Scientist: What is the target?

Colleague: It is the pentatricopeptide-repeat region of a PRORP domain-containing protein from Gossypium, the cotton genus. Such repeats are built from pairs of helices.

Scientist: These are the sequences to start from.

Target: MLKGLCKTGNTGRAVRFLRLMESRGYEPNIVAYNTILDCLCKNGLLKEALDLFSEVKVKGIRPDIFTYTCLIHGMCFGPAGGGNKAFE
Starting binder: SDDGDDEFRRLLVLLIRDAGELLLEYLAENNFDGLEILERALKSAKTIEDLEGFFGILVDEVEDKDEKARKIAKIVADALKSVDKIINPS

This is the structural model for those sequences.
Amino acid sequence: MLKGLCKTGNTGRAVRFLRLMESRGYEPNIVAYNTILDCLCKNGLLKEALDLFSEVKVKGIRPDIFTYTCLIHGMCFGPAGGGNKAFE
Amino acid sequence: SDDGDDEFRRLLVLLIRDAGELLLEYLAENNFDGLEILERALKSAKTIEDLEGFFGILVDEVEDKDEKARKIAKIVADALKSVDKIINPS
């Protein structure tokens, strides 16, 4: 579900679905956060991705290597970063 | 501004250091030996150039022994080269 929403450019809906899970008493895991982080980075929403990453840290959810790799890639090669392929 | 560029660089360095630490944990859990040189290199790394060197050494030490770790290290090393050109254009 989250991957499908991100593929269609519905990043706002993906984030709202995450919040709905939380409101229903479910704690999203790192995989759910990583899916949204990756989507945000690829859609040029780097500030939003970094804010969500701060939330992961504050909640005590341990980031994994995919978490850091997608953020690093987004900062260096993403549309909001400075990579040569930023606009594809 | 200079403040925005400094914060971007500082955050990127922190993220890259954390990625390096996780890769070393992964290698230790997968029975790699001789990680002491890499641990010292990461601990002493202070600049983006230092971190690029660390990931370059890590790629070389892993070789074909663990394709996942090698690919991740190469992605980070390539990202570091790109950032240097962006922050310090010739």

Where does the binder sit?

Colleague: It covers a largely greasy helical surface on the target: Leu50, Phe53, Ile65, Tyr68, Ile72, Met75, Cys76 and Phe77, with Gly82, Asn84 and Phe87 towards the chain's end. The binder, a 90-residue minibinder, meets it with helices 1 and 4. Its Leu11, Leu12 and Leu15 form the greasy centre, while Asp18 hydrogen-bonds to the target's Tyr68 and Glu25 pairs with its Arg62. Every structure and outcome here is computed by a prediction model; no assay has measured any of it.

Scientist: The first variant combines p.Asp18Gln in helix 1 with p.Ser82Arg in helix 4. What happens?

Colleague: Predicted binding is stronger, so this becomes the best design so far. Gln18 still touches the target's Tyr68 but loses Asp18's hydrogen bond. Ser82 touches only Phe77; Arg82 also reaches Cys76 and hydrogen-bonds to its backbone. Arginine's longer, polar side chain may account for the gain, though the pair cannot be separated.

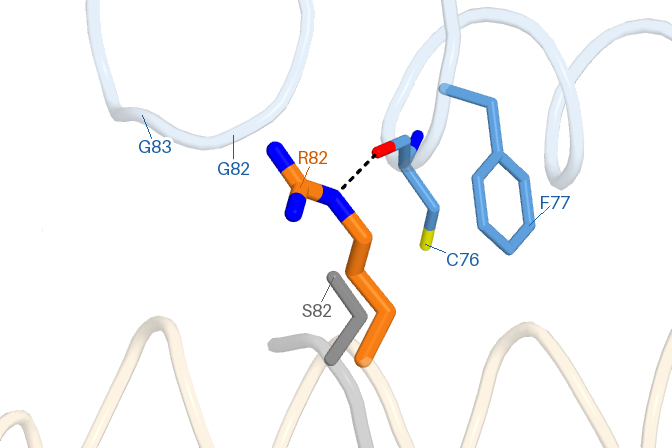
Close-up of p.Ser82Arg near the target's Cys76, Phe77, Gly82 and Gly83, with the old side chain gray, the new one orange and the target's residues blue. The close-ups each come from a single predicted structure, whose polar contacts are dashed; the text follows the consensus of the predictions, so the two can differ.

Scientist: Next, p.Leu22Asn, alone, in helix 1. Does it help or hurt?

Colleague: Predicted binding is weaker, and the variant is dropped. Leu22 lies against the target's Asp64, Ile65 and Tyr68; Asn22 keeps the last two but loses Asp64. Elsewhere, the binder's Leu11 loses Phe87. Probably a polar amide is a poor replacement for a greasy side chain beside Ile65.

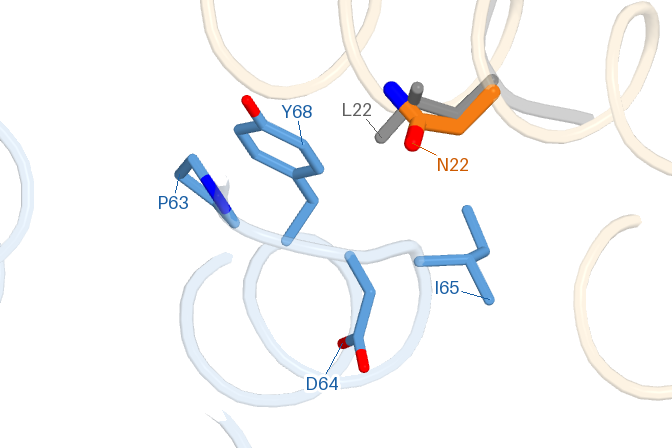
Close-up of p.Leu22Asn with the target's Pro63, Asp64, Ile65 and Tyr68.

Scientist: What if position 22 becomes aromatic, p.Leu22Phe, together with p.Val83Leu in helix 4?

Colleague: This variant is expected to reduce affinity, so the best design so far stands. Phe22 keeps the target's Asp64 and Ile65 but loses Tyr68, and Leu83 loses Val83's slight touch on Cys76. The binder's Phe8, Leu11 and Ile75 also lose contacts, with Gly83, Phe87 and Thr69 respectively. The bulkier side chains may fit less well, but neither substitution can be blamed alone.

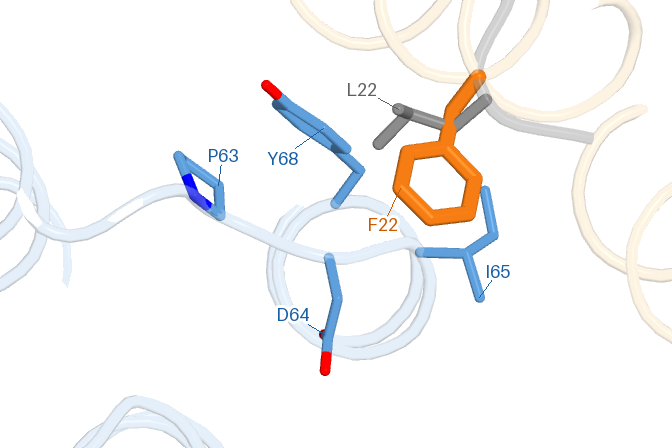
Close-up of p.Leu22Phe with the target's Pro63, Asp64, Ile65 and Tyr68.

Scientist: Now two helix 1 positions, p.Glu7His and p.Gln18Phe. How does the pair fare?

Colleague: Worse: predicted binding weakens and neither substitution is kept. Yet His7 still touches the target's Phe87, as Glu7 does, and Phe18 still touches Tyr68. The contacts therefore don't explain the drop.

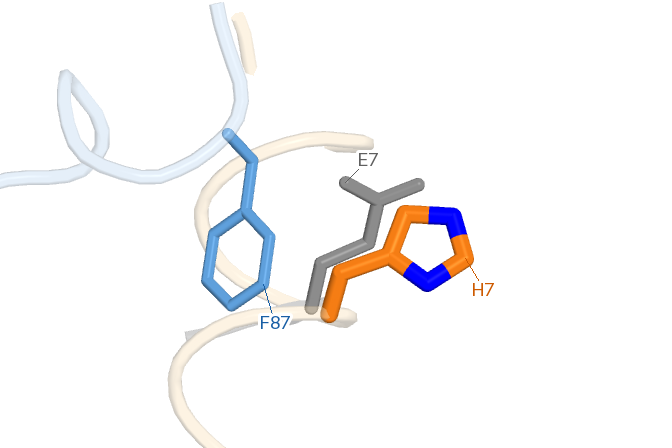
Close-up of p.Glu7His with the target's Phe87.

Scientist: And p.Glu7Asn with p.Leu22Glu, both in helix 1?

Colleague: Predicted binding is about the same, and the best design so far is unchanged. Asn7 loses Glu7's contact with the target's Phe87. Glu22 gives up Asp64 but keeps Ile65 and Tyr68 and forms a salt bridge with Arg62, while the binder's Ile86 gains Cys76. The new charge pairing may offset what is lost, which would also fit the poorer result for uncharged Asn22.

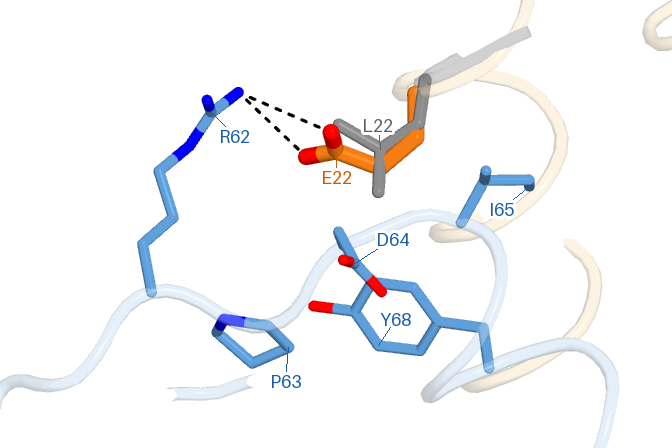
Close-up of p.Leu22Glu with the target's Arg62, Pro63, Asp64, Ile65 and Tyr68.

Scientist: What about p.Gly4Arg, near the start of helix 1, plus p.Lys85Arg in helix 4?

Colleague: There is no real change in predicted affinity, and the variant is not carried forward. Gly4 only grazes the target's Asn84 and Phe87; Arg4 grazes Phe87 alone. Position 85 makes no steady contact before or after, and Glu7 loses Phe87. A likely reason for the flat result is that both substitutions sit at the margin.

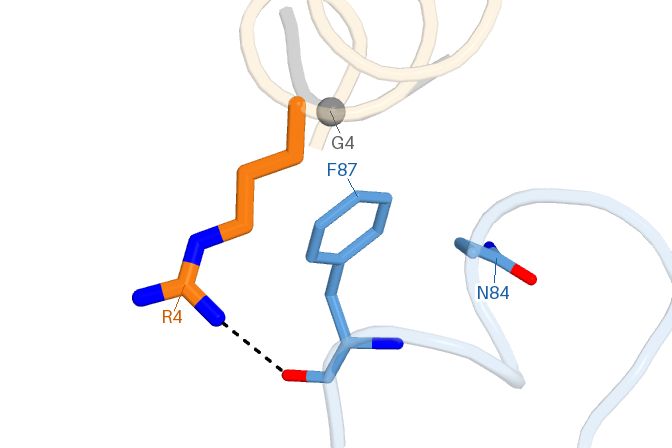
Close-up of p.Gly4Arg with the target's Asn84 and Phe87.

Scientist: The next variant goes to the centre of helix 1, with p.Leu11Met and p.Leu12Trp. What does it do?

Colleague: Predicted binding is far weaker, so both leucines stay. Leu11 lies against the target's Leu50, Met75 and Phe87, and Leu12 against Ile72, Met75 and Cys76. With the substitutions, the model no longer places the binder reliably, so there are no new contacts to read. Tryptophan's size is a plausible culprit in this central spot, but the methionine came with it.

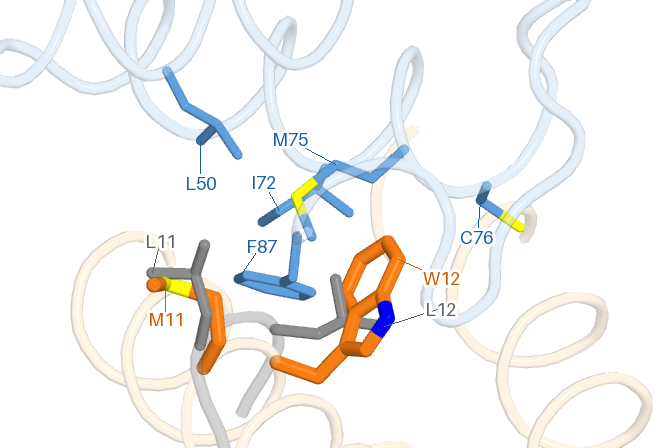
Close-up of p.Leu12Trp and p.Leu11Met with the target's Leu50, Ile72, Met75, Cys76 and Phe87.

Scientist: Then p.Gly4Tyr and p.Ile16Trp, again in helix 1?

Colleague: A large loss in predicted affinity, and the variant is set aside. Before, Gly4 grazes the target's Asn84 and Phe87, and Ile16 rests on Ile72. Afterwards the binder's position is too uncertain to interpret. Two much larger side chains may crowd the interface, though which matters more is unknown.

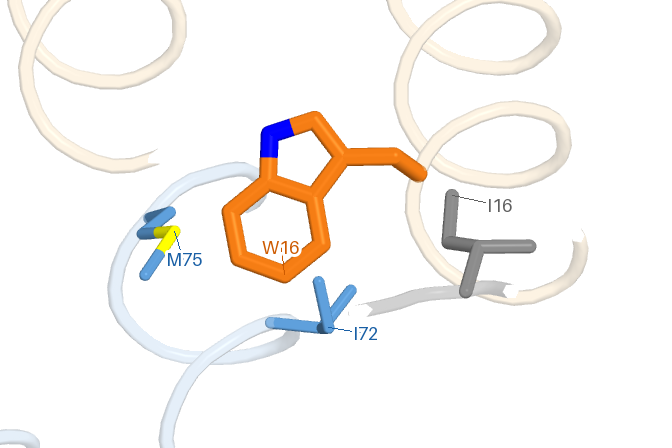
Close-up of p.Ile16Trp with the target's Ile72 and Met75.

Scientist: Here is a gentler pair: p.Leu15Ile in helix 1 and p.Ile75Val in helix 4. What is the outcome?

Colleague: This pair is predicted to bind less well, and the best design so far keeps its place. Leu15 touches the target's Phe53, Tyr68 and Ile72; Ile15 loses Phe53 but gains Leu71 and Met75. Val75 only grazes Thr69 and His73, where Ile75 holds Thr69 firmly, and the binder's Val76 gains Ile72. With contacts both lost and gained, the cause stays open.

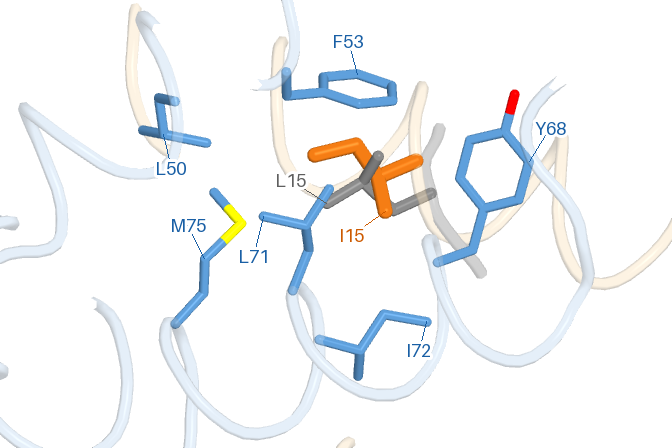
Close-up of p.Leu15Ile with the target's Leu50, Phe53, Tyr68, Leu71, Ile72 and Met75.

Scientist: What do p.Asp5Asn and p.Ala19Ile do, both in helix 1?

Colleague: They are expected to enhance affinity, and the variant becomes the best design so far. Asp5 merely touches the target's Asn84, whereas Asn5 hydrogen-bonds to it. Ala19 grazes Ile65, Tyr68 and Ile72; Ile19 sits firmly against all three. The binder's Ile86 gains Cys76, while Ile16 loses Ile72. A larger greasy side chain at 19 probably helps, but the two substitutions are not tested apart.

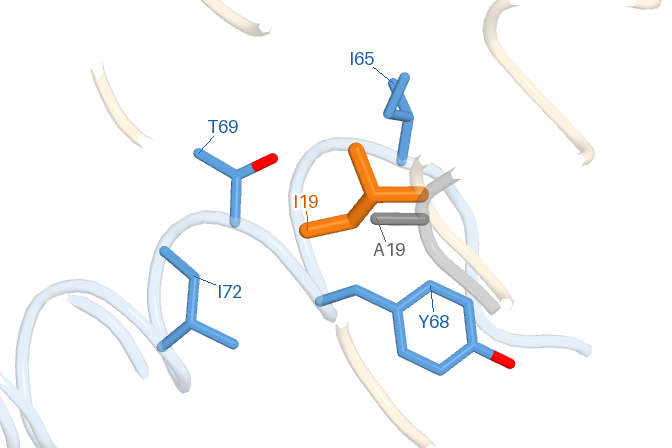
Close-up of p.Ala19Ile with the target's Ile65, Tyr68, Thr69 and Ile72.

Scientist: On that design, what follows from p.Leu11Phe with p.Leu22Trp?

Colleague: Predicted binding is essentially level, so neither is adopted. Phe11 keeps the target's Leu50, Met75 and Phe87 and adds Phe53. Trp22 keeps Ile65 but loses Tyr68. Around them, the binder's Ile16, Ile19 and Ile86 gain contacts while Leu23 and Ile75 lose theirs. Those gains and losses may roughly cancel.

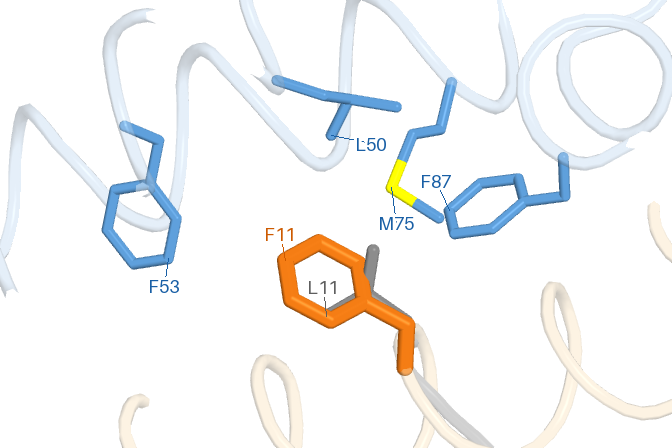
Close-up of p.Leu11Phe with the target's Leu50, Phe53, Met75 and Phe87.

Scientist: A single substitution next, p.Glu7Asp in helix 1. Does the shorter acid serve?

Colleague: Predicted binding is weaker, so Glu7 remains. Glu7 touches the target's Phe87; Asp7 has no steady contact, and the binder's Leu11 loses Phe87 too. Arg82 and Val83 gain Cys76 as Ile86 loses it. Since the charge is unchanged, the shorter reach is the likelier problem.

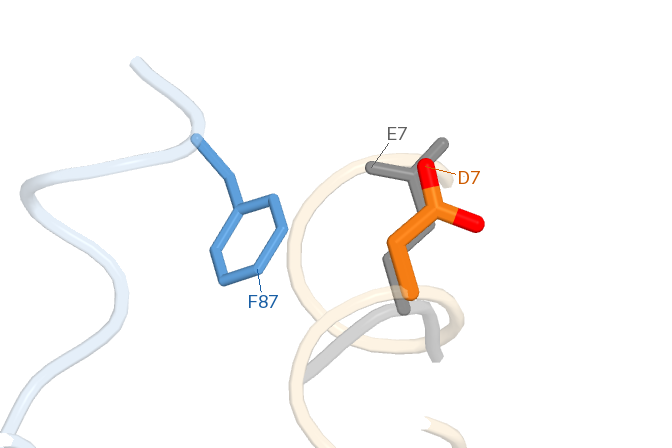
Close-up of p.Glu7Asp with the target's Phe87.

Scientist: And p.Gln18Leu, alone, in helix 1?

Colleague: Predicted affinity falls sharply, and Gln18 stays. It touches the target's Tyr68, but with Leu18 the model finds no dependable placement. Greasy side chains seem to suit this spot poorly: Phe18, though tested with a partner, also sits in a weaker variant.

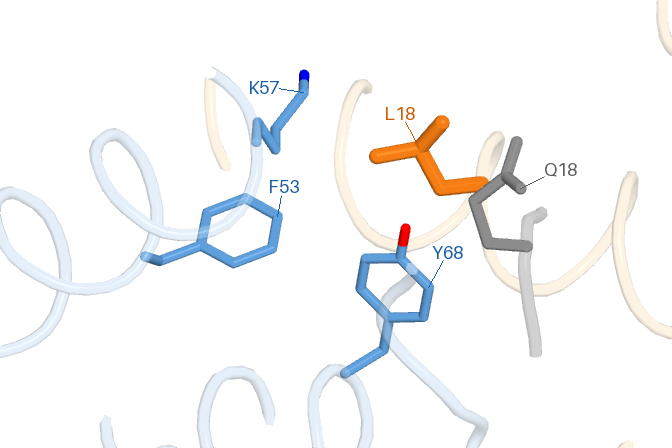
Close-up of p.Gln18Leu with the target's Phe53, Lys57 and Tyr68.

Scientist: What about p.Leu35Ala in helix 2, away from the target?

Colleague: Predicted binding is stronger, and this becomes the best design so far. Neither Leu35 nor Ala35 has a steady target contact. What changes is at Ile86 in helix 4, which now touches the target's Asn84 and hydrogen-bonds to it through its own backbone. How position 35 would bring that about is not clear from the contacts.

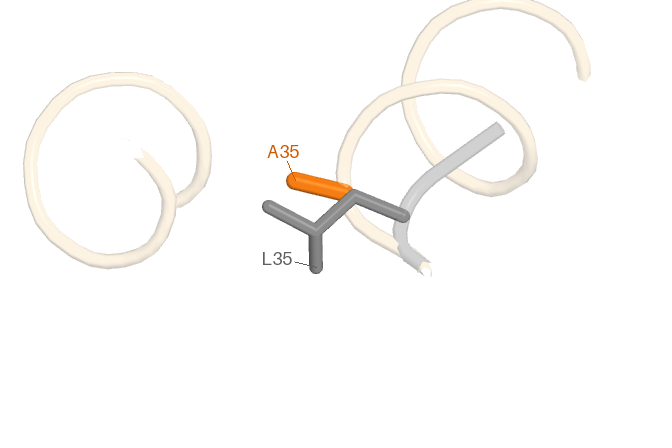
Close-up of p.Leu35Ala, with no target residue close enough to be drawn.

Scientist: Does p.Leu22Asn behave any differently on this newer design?

Colleague: It is predicted to bind far less well, and Leu22 is kept. Leu22 rests on the target's Ile65 and Tyr68; with Asn22 the predicted placement becomes unreliable. As before, the polar side chain probably suits this greasy patch badly.

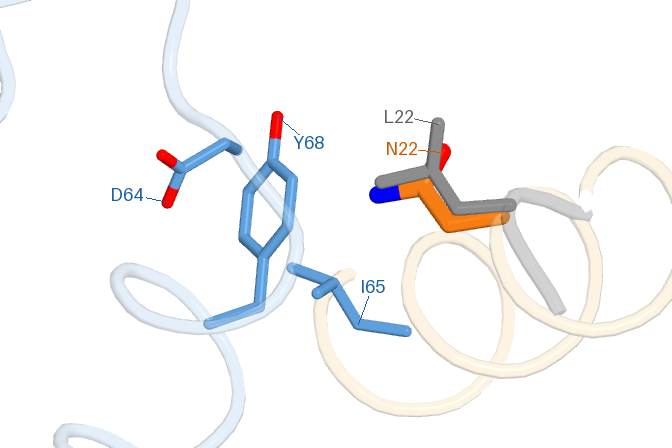
Close-up of p.Leu22Asn, the variant laid onto the earlier design's pose, with the target's Asp64, Ile65 and Tyr68.

Scientist: Finally, p.Leu15Ala in helix 1 with p.Asp78Lys in helix 4?

Colleague: Much weaker predicted binding, so the best design so far stands. Leu15 touches the target's Phe53, Tyr68, Leu71 and Ile72; Ala15 keeps only Ile72. Position 78 grazes Phe77 either way. The binder's Leu11 and Ile75 lose Phe87 and Thr69, and Ile86 loses its backbone hydrogen bond to Asn84. Alanine is probably too small to fill leucine's place, though Lys78 may contribute.

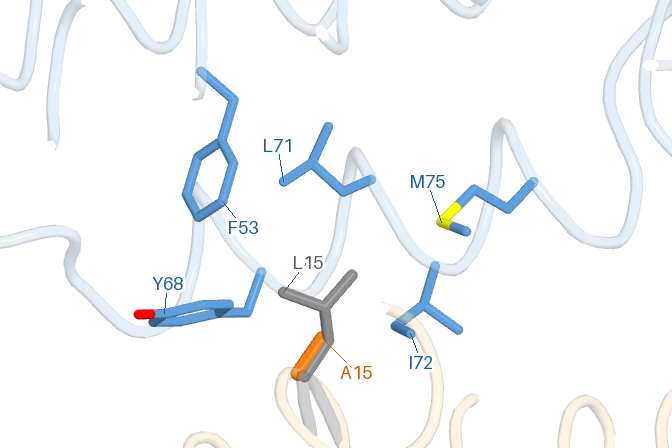
Close-up of p.Leu15Ala with the target's Phe53, Tyr68, Leu71, Ile72 and Met75.

Scientist: Which design is best overall?

Colleague: The one carrying p.Asp5Asn, p.Asp18Gln, p.Ala19Ile, p.Leu35Ala and p.Ser82Arg. It is predicted to bind far better than the start, with a confidently modelled interface.

Final binder: SDDGNDEFRRLLVLLIRQIGELLLEYLAENNFDGAEILERALKSAKTIEDLEGFFGILVDEVEDKDEKARKIAKIVADALKRVDKIINPS

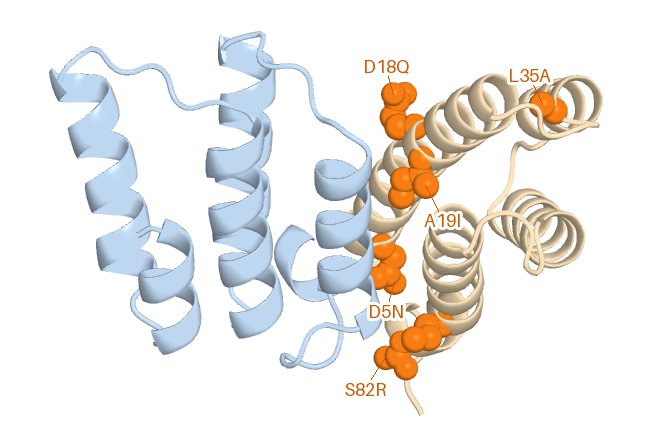
The whole final complex, with the target pale blue, the binder pale orange and the side chains that differ from the start shown as orange spheres.

Scientist: So what does this target want from a binder?

Colleague: The predictions favor a greasy helix 1 core. Leu12 and Leu15 face the target's Ile72 and its neighbours, and every variant that changes either is weaker, always with a partner substitution. Position 11 seems to tolerate phenylalanine. Position 19 appears to reward a larger greasy side chain against Ile65, Tyr68 and Ile72.

Position 22 favors leucine; asparagine is worse both times it is tried alone, whereas glutamate, which can pair with Arg62, and tryptophan hold level in paired variants. At 18, beside Tyr68, polar glutamine is favored over leucine, and probably over phenylalanine. Glutamate at 7 is favored over aspartate for reaching Phe87.

Near the end of the target's chain, polar contacts look useful: Asn5 and the backbone of Ile86 with Asn84, and Arg82 with the backbone of Cys76. What to avoid is shrinking Leu15, placing a lone amide at 22, or, more tentatively, forcing tryptophan into positions 12 or 16.